# Designing a minibinder for a prolyl oligopeptidase family serine peptidase

The target is a prolyl oligopeptidase family serine peptidase from an Anaerolineae bacterium.

Target sequence: MVQTSYRSEPLNYVLSIPDSDVPADGWPVILFLHGSGERGIDPDVVRQYGLPRFIDEGLKVPFIVLSPQCPEGETWDTQVVPTGVLMEDVLGSLPTNKHRKYVTGLSMGGHGCWFMGITYPERFAAMAMICAPVANANLERDAPVLKNMPVWIFHGEADSVVPVDDAYRYQAALMAVGNPPRMTIYPGVDHNAWDAAYGEPDFFDWLLRHQLT

Starting binder: MKIKSIKKIDDNTLEVKLTNGEIKRYTKEDLKQFKGYRVAELFSDDSQGPLNRFAAELERKNA

Co-folded model of the target and the binder:
């Protein structure tokens, strides 16, 4: 995989492209949303955690991975539309599988996944949320928008930054609309469950089981 | 038009910032021209979801 950092408008980003032959239907796509510590003006900071870090360490996956950078002083809920613009601009010039686009994120980025999904439900075939705070999400209003969205929720049971109860609040909202999510709660794990979540042997295969019609 | 941000700046006004530095402002009266939106919902305390959907539609129509 080749991973490159870009300074760009509307957002800086990191882009990872497989270096093997393009599949007949194009590459599946992951939109990855980082945590609060990776905000800023230097896109290389995005590479410090989650999928961009694992890719730098040698992870090879059959996906284009787009990892935008949230500006300093913002959170992903306010950056959904510029992220949507970036997706269209960057991916529009790449050999992508239009039926196999996914969103995932950790902490602030897990919260961002919810907002991306409710704004662009037609763009994502599945969503994987890791250590996601509920914060300002209106779960009762939002969950009906996601009634057909495959969701996998990951959380550390002992998370001291985002209480595990927030994972159960997301779960309850999705269950209420008839869409029970897949749940993985890590016993004794604090606010770093993304290392275990992205290391799950089934993570990428689970995404690929889902596609848009 | 490429939208950088949208937010409620007071009880009557939305502010849309563009990537080219341009700022557009919409009052509740201005928003009546857009069908399919509840103006009151765009100004609620938890309005970021509705604001994002409005901005995404505005972006799509002007792309």
């Amino acid at each position: 995989m080749v991973q490159t950092s870009y300074r760009s408008e509307p957002l800086n980003y990191v882009l990872s492209i497989p270096d093997s032959d393009v599949p007949a239907d194009g590459w599946p796509v992951i939109l990855f949303l980082h945590g609060s510590g990776e905000r800023g003006i230097d896109p290389d900071v995005v590479r410090q955690y989650g999928l961009p870090r694992f890719i730098d360490e040698g992870l090879k996956v059959p996906f284009i991975v787009l990892s935008p950078q949230c500006p300093e002083g913002e959170t992903w809920d306010t950056q959904v539309v510029p992220t949507g613009v970036l997706m269209e601009d960057v991916l529009g010039s790449l050999p992508t599988n239009k039926h196999r686009k996914y969103v995932t994120g950790l902490s602030m980025g897990g919260h961002g996944c919810w907002f991306m999904g409710i704004t662009y439900p037609e763009r994502f075939a599945a969503m994987a949320m890791i250590c996601a705070p509920v914060a300002n999400a209106n779960l009762e209003r939002d969950a009906p928008v996601l009634k057909n969205m495959p969701v996998w929720i990951f959380h550390g049971e002992a998370d001291s930054v985002v209480p595990v109860d927030d994972a159960y609040r997301y779960q309850a909202a999705l269950m209420a609309v008839g869409n029970p999510p897949r749940m993985t709660i890590y016993p004794g794990v604090d606010h770093n469950a993304w290392d275990a979540a992205y290391g799950e042997p089934d993570f990428f295969d689970w995404l690929l089981r889902h596609q848009l019609t | 038009m490429k939208i950088k941000s949208i937010k409620k700046i007071d009880d009557n006004t939305l502010e849309v910032k563009l990537t080219n530095g341009e700022i557009k402002r919409y009052t509740k009266e201005d928003l009546k021209q857009f069908k399919g939106y509840r103006v009151a919902e765009l100004f609620s305390d938890d309005s970021q979801g509705p604001l994002n959907r409005f901005a995404a539609e505005l972006e799509r129509k002007n792309a």

All structures and binding outcomes here are computed predictions, not assay results.

## P to A at position 50, N to A at position 52

In the binder's third helix, P50 rests against target R141, while N52 hydrogen-bonds to the backbone of target D77 and touches V80 and T119. Is a variant with alanine at both positions predicted to have less affinity than the starting design?

Yes, far less, and it finds no reliable placement. Alanine cannot make N52's side-chain hydrogen bond, a plausible cost, though either substitution could be responsible.

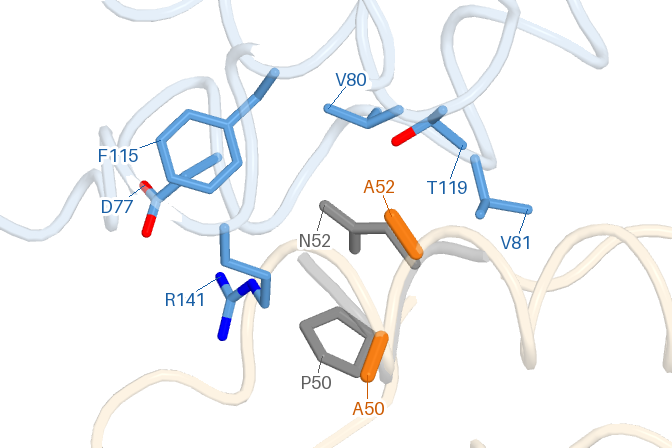
Binder substitutions P50A and N52A, laid onto the earlier pose, with old side chains gray, new ones orange, and target D77, V80, V81, F115, T119 and R141 blue. Each close-up shows one of several predicted models, with close polar atoms joined by dashes; the description keeps to bonds found in a majority of the models.

## P to Y at position 50, N to W at position 52

Could aromatic rings at these same binder positions, facing target R141 and D77, give a tighter predicted hold?

No, a much looser one, with no trustworthy pose. With both smaller and larger replacements faring poorly, at least one position probably needs a particular shape. The starting design stays.

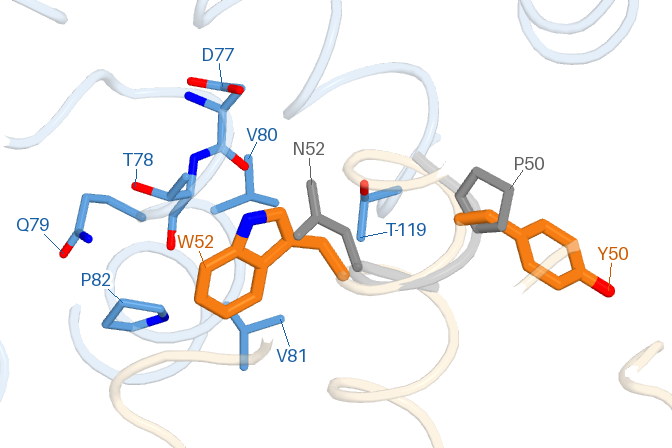
P50Y and N52W laid onto the earlier pose, near target D77, V80, V81 and T119.

## I to V at position 3, D to P at position 46

Both binder residues lie in loops. I3 touches target V81, while D46 hydrogen-bonds to target N138 and holds R141 through a salt bridge and a backbone hydrogen bond. Should we expect this variant to keep, gain or lose binding?

It is expected to lose a great deal. V3 still reaches V81, but P46 only grazes target N136, and binder Q48 leaves target F115. New links from binder D45 and S47 to R141, and from R60 to target E122, do not compensate. Proline, lacking both charge and a backbone NH, is the likelier cause.

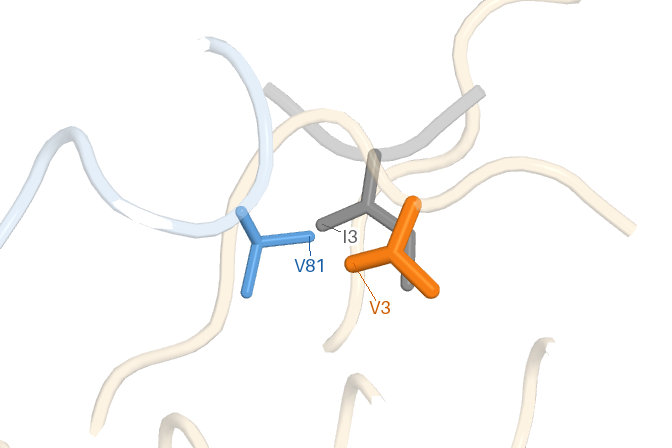
I3V beside target V81.

## I to L at position 3, Q to D at position 48

Binder I3 contacts target V81, and Q48, in the third helix, lies against target D77, T78 and F115. Do these substitutions improve predicted affinity?

No, they reduce it sharply, leaving the binder's position uncertain. Aspartate is shorter than glutamine and may be repelled by D77, although leucine could also contribute.

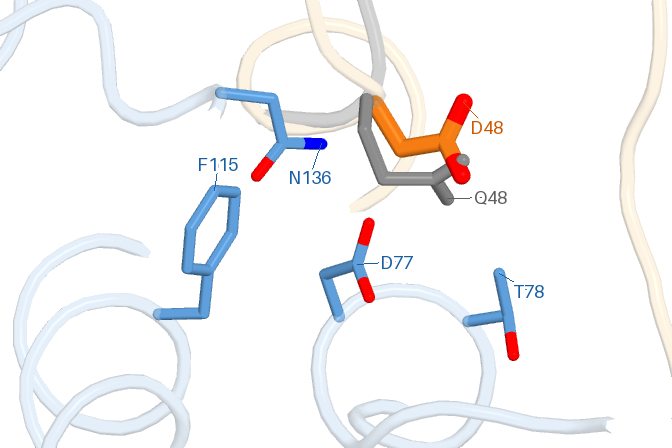
Q48D with target D77, T78, F115 and N136.

## N to D at position 52, A to I at position 56

Binder N52 bonds to the backbone of target D77, and A56, a helical turn later, touches target Y120. Does this variant retain less modelled affinity than the best design so far?

Yes, far less, and no convincing complex emerges. Aspartate resembles asparagine in shape but cannot donate a side-chain hydrogen bond, which may matter here. Isoleucine might also crowd Y120.

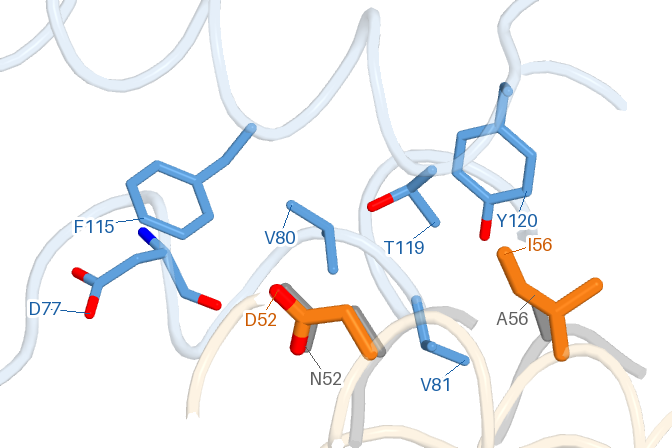
N52D and A56I with target D77, V80, T119 and Y120.

## E to L at position 41, A to G at position 56

E41, in the binder's second helix, just brushes target R141, while A56 meets target Y120. Could this pair tighten the computed hold?

No, it loosens greatly, and the pose is unreliable. Glycine removes the methyl group facing Y120 and may weaken the helix, while leucine removes a charge near R141. The starting design still leads.

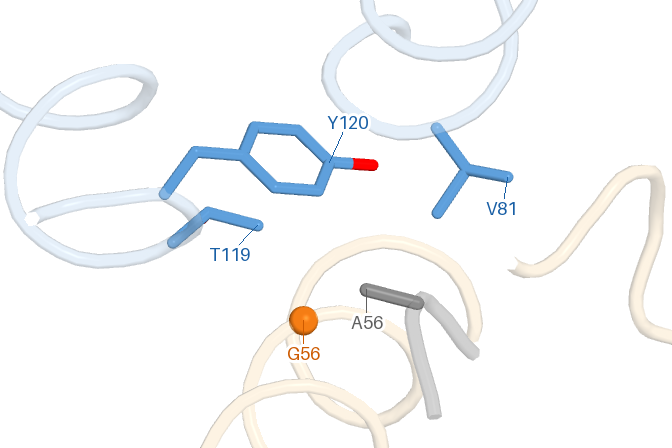
A56G with target V81, T119 and Y120.

## K to R at position 2, Q to R at position 48

K2, in a binder loop, touches target V85 and forms a salt bridge with D89. Binder Q48 lies against target D77, T78 and F115. Is binding expected to hold, rise or fall?

It is expected to rise, making this the best design so far, and both arginines carry forward. Each keeps its predecessor's partners, so the contacts alone do not explain the gain. R48's long, positive side chain may suit a site with both F115 and acidic D77, though no salt bridge appears there and R2 may share the credit.

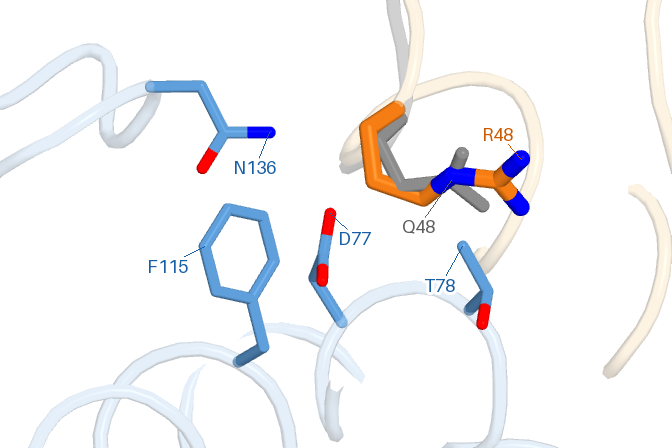
Q48R with target D77, T78, F115 and N136.

## R to P at position 48, P to V at position 50

Binder R48 spans target D77, T78 and F115, and P50 meets target R141. Do these substitutions bring a predicted gain in affinity?

No, a large loss. V50 still touches R141, but P48 reaches only F115, and binder D46 loses N138 and its salt bridge to R141. Binder R2 gains a salt bridge to target E88, but binder E59 also nears that like charge. Proline is probably too short to replace arginine and may disturb the adjoining loop.

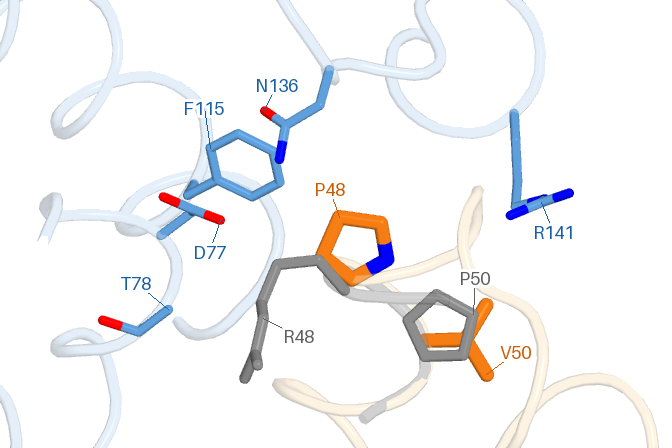
R48P and P50V with target D77, T78, F115 and R141.

## R to L at position 48, G to E at position 49

Beside R48 and its target partners D77, T78 and F115, binder G49 skims target F115, I118 and R141. Is this variant predicted to retain less affinity than the best design so far?

Yes, much less. L48 keeps D77 and T78 but loses F115, and E49 presses against I118. Binder D46 loses its hydrogen bonds to N138 and R141. A side chain where glycine had none may push this region out of place, and leucine lacks arginine's reach.

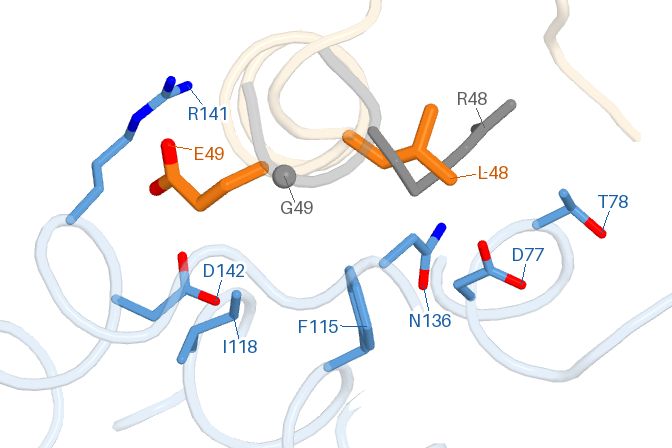
R48L and G49E with target D77, T78, F115, I118 and R141.

## E to M at position 41, E to L at position 59

Binder E41 lies at the fringe of target R141, and E59, in the third helix, touches target V85. Could two hydrophobic replacements give a tighter modelled hold?

No, a far looser one, without a dependable pose. Leucine seems a reasonable partner for valine, and E41 makes little contact, so the contacts offer no clear explanation.

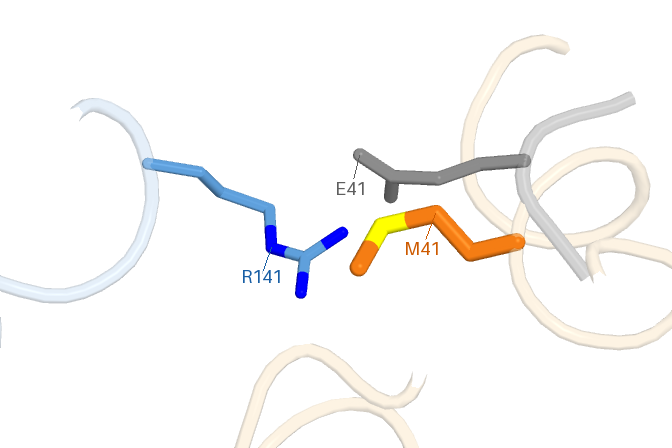
E41M laid onto the earlier pose, near target R141.

## T to L at position 19, E to M at position 59

T19, in a binder loop, rests on target P10, and binder E59 touches target V85. What do we expect for binding: a gain, a loss or no change?

We expect a gain, and this becomes the best design so far, with both substitutions kept. L19 stays on P10, and M59 reaches V81 as well as V85, while binder R2 lets go of V85. Nonpolar side chains probably suit these proline and valine surfaces better, though neither substitution is tested alone.

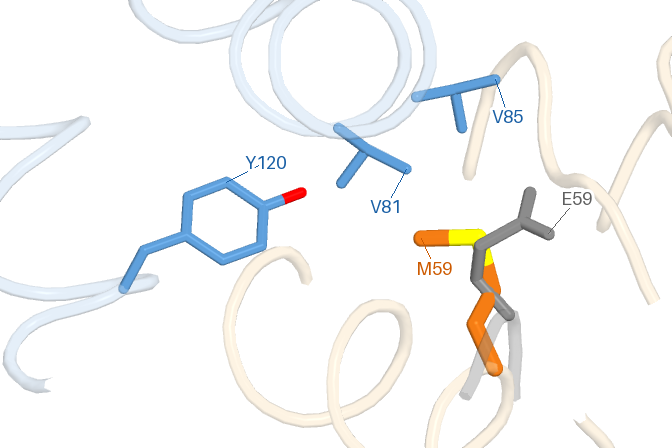
E59M with target V81, V85 and Y120.

## V to I at position 39, A to V at position 56

V39, in the binder's second helix, has no lasting target contact, while A56 touches target Y120. Does this pair raise predicted affinity?

No, it is about unchanged, and neither substitution is kept. I39 still makes no lasting contact, and V56 still meets Y120. Position 56 seems to have room for valine without clearly benefiting.

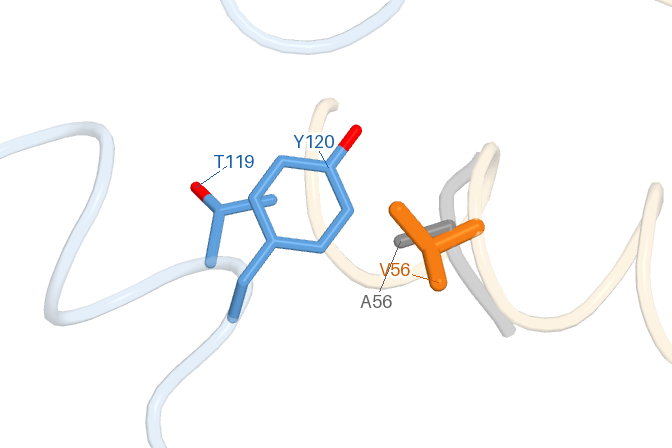
A56V with target T119 and Y120.

## K to R at position 4, E to Q at position 41

K4, on the binder's first strand, grazes target E9 and P82, and binder E41 grazes target R141. Does this variant retain less computed affinity than the best design so far?

Yes, far less, and it binds in a different modelled pose. R4 forms a salt bridge with target E88 but sits near the like charge of R123, and Q41 has no stable contact. The new salt bridge seemingly cannot make up for the altered fit.

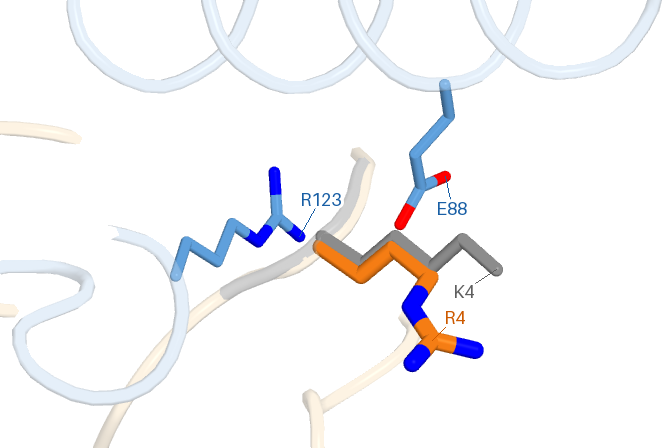
K4R with target E88 and R123, the old binder laid onto the new pose.

## E to Q at position 41, R to L at position 60

Binder E41 is marginally in touch with target R141, and R60, in the third helix, forms a salt bridge with target E122. Could these neutral replacements tighten the predicted hold?

No, it is much looser, with no credible placement. Losing the salt bridge is a plausible cause. However, every variant replacing E41 has fared poorly, so its charge may matter more than its contacts suggest.

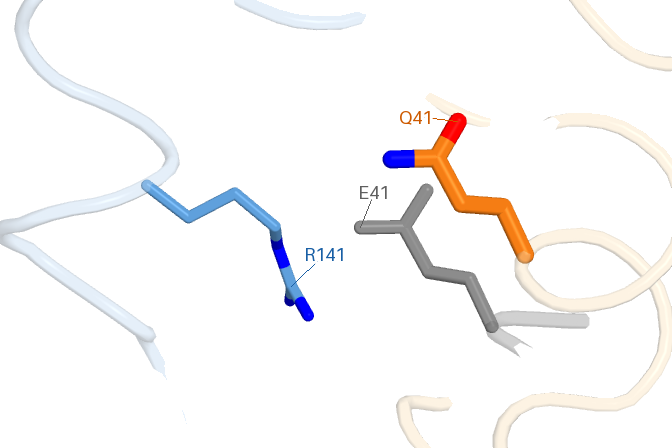
E41Q laid onto the earlier pose, near target R141.

## L to E at position 19, R to N at position 53

Binder L19 lies on target P10. R53, in the third helix, touches target I118 and forms a salt bridge with D142, though it sits near positive R141. Is this variant likely to keep, gain or lose binding?

It is predicted to lose heavily, and its pose is unresolved. Asparagine gives up arginine's reach and charge, while glutamate puts a charge against nonpolar P10. Either could outweigh any relief from repulsion by R141.

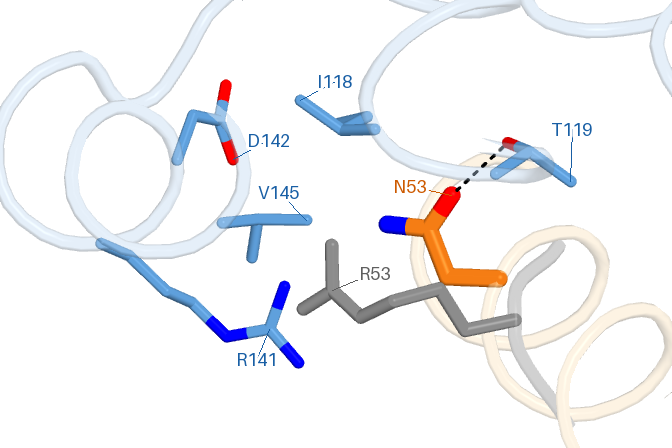
R53N with target I118, T119, R141, D142 and V145.

## What this target wants from a binder

The best design overall carries K2R, T19L, Q48R and E59M. It has a confidently modelled interface and is predicted to bind far better than the start.

Final binder: MRIKSIKKIDDNTLEVKLLNGEIKRYTKEDLKQFKGYRVAELFSDDSRGPLNRFAAELMRKNA

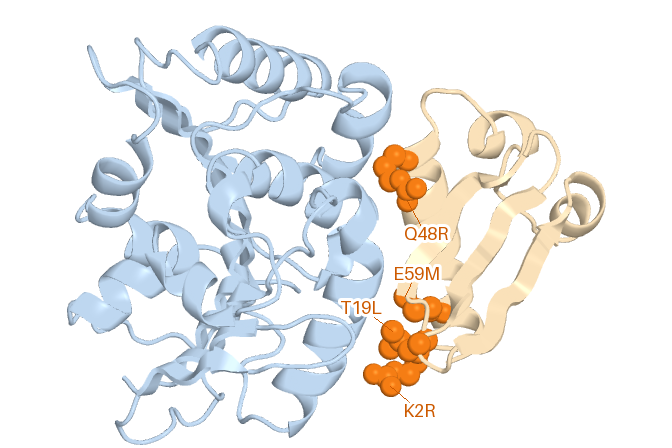
The final complex, target pale blue and binder pale orange, with side chains that differ from the start as orange spheres.

Substitutions always come in pairs here, so preferences at single positions are inferences. The predictions favor an interface built on the binder's third helix: long, positive R48 against target D77, T78 and F115, compact G49 and P50, and N52 bonding to the D77 backbone. Just before that helix, binder D46 anchors target N138 and R141.

They also favor nonpolar binder residues on nonpolar target surfaces: I3 and A55 on V81, M59 on V81 and V85, L19 on P10, and alanine or valine at 56 on Y120. Binder R2, R53 and R60 pair with target D89, D142 and E122, respectively.

The predictions argue against proline at binder position 46, short or acidic side chains at 48, glutamate at 19 or 49, and replacing E41, P50, N52, R53 or R60.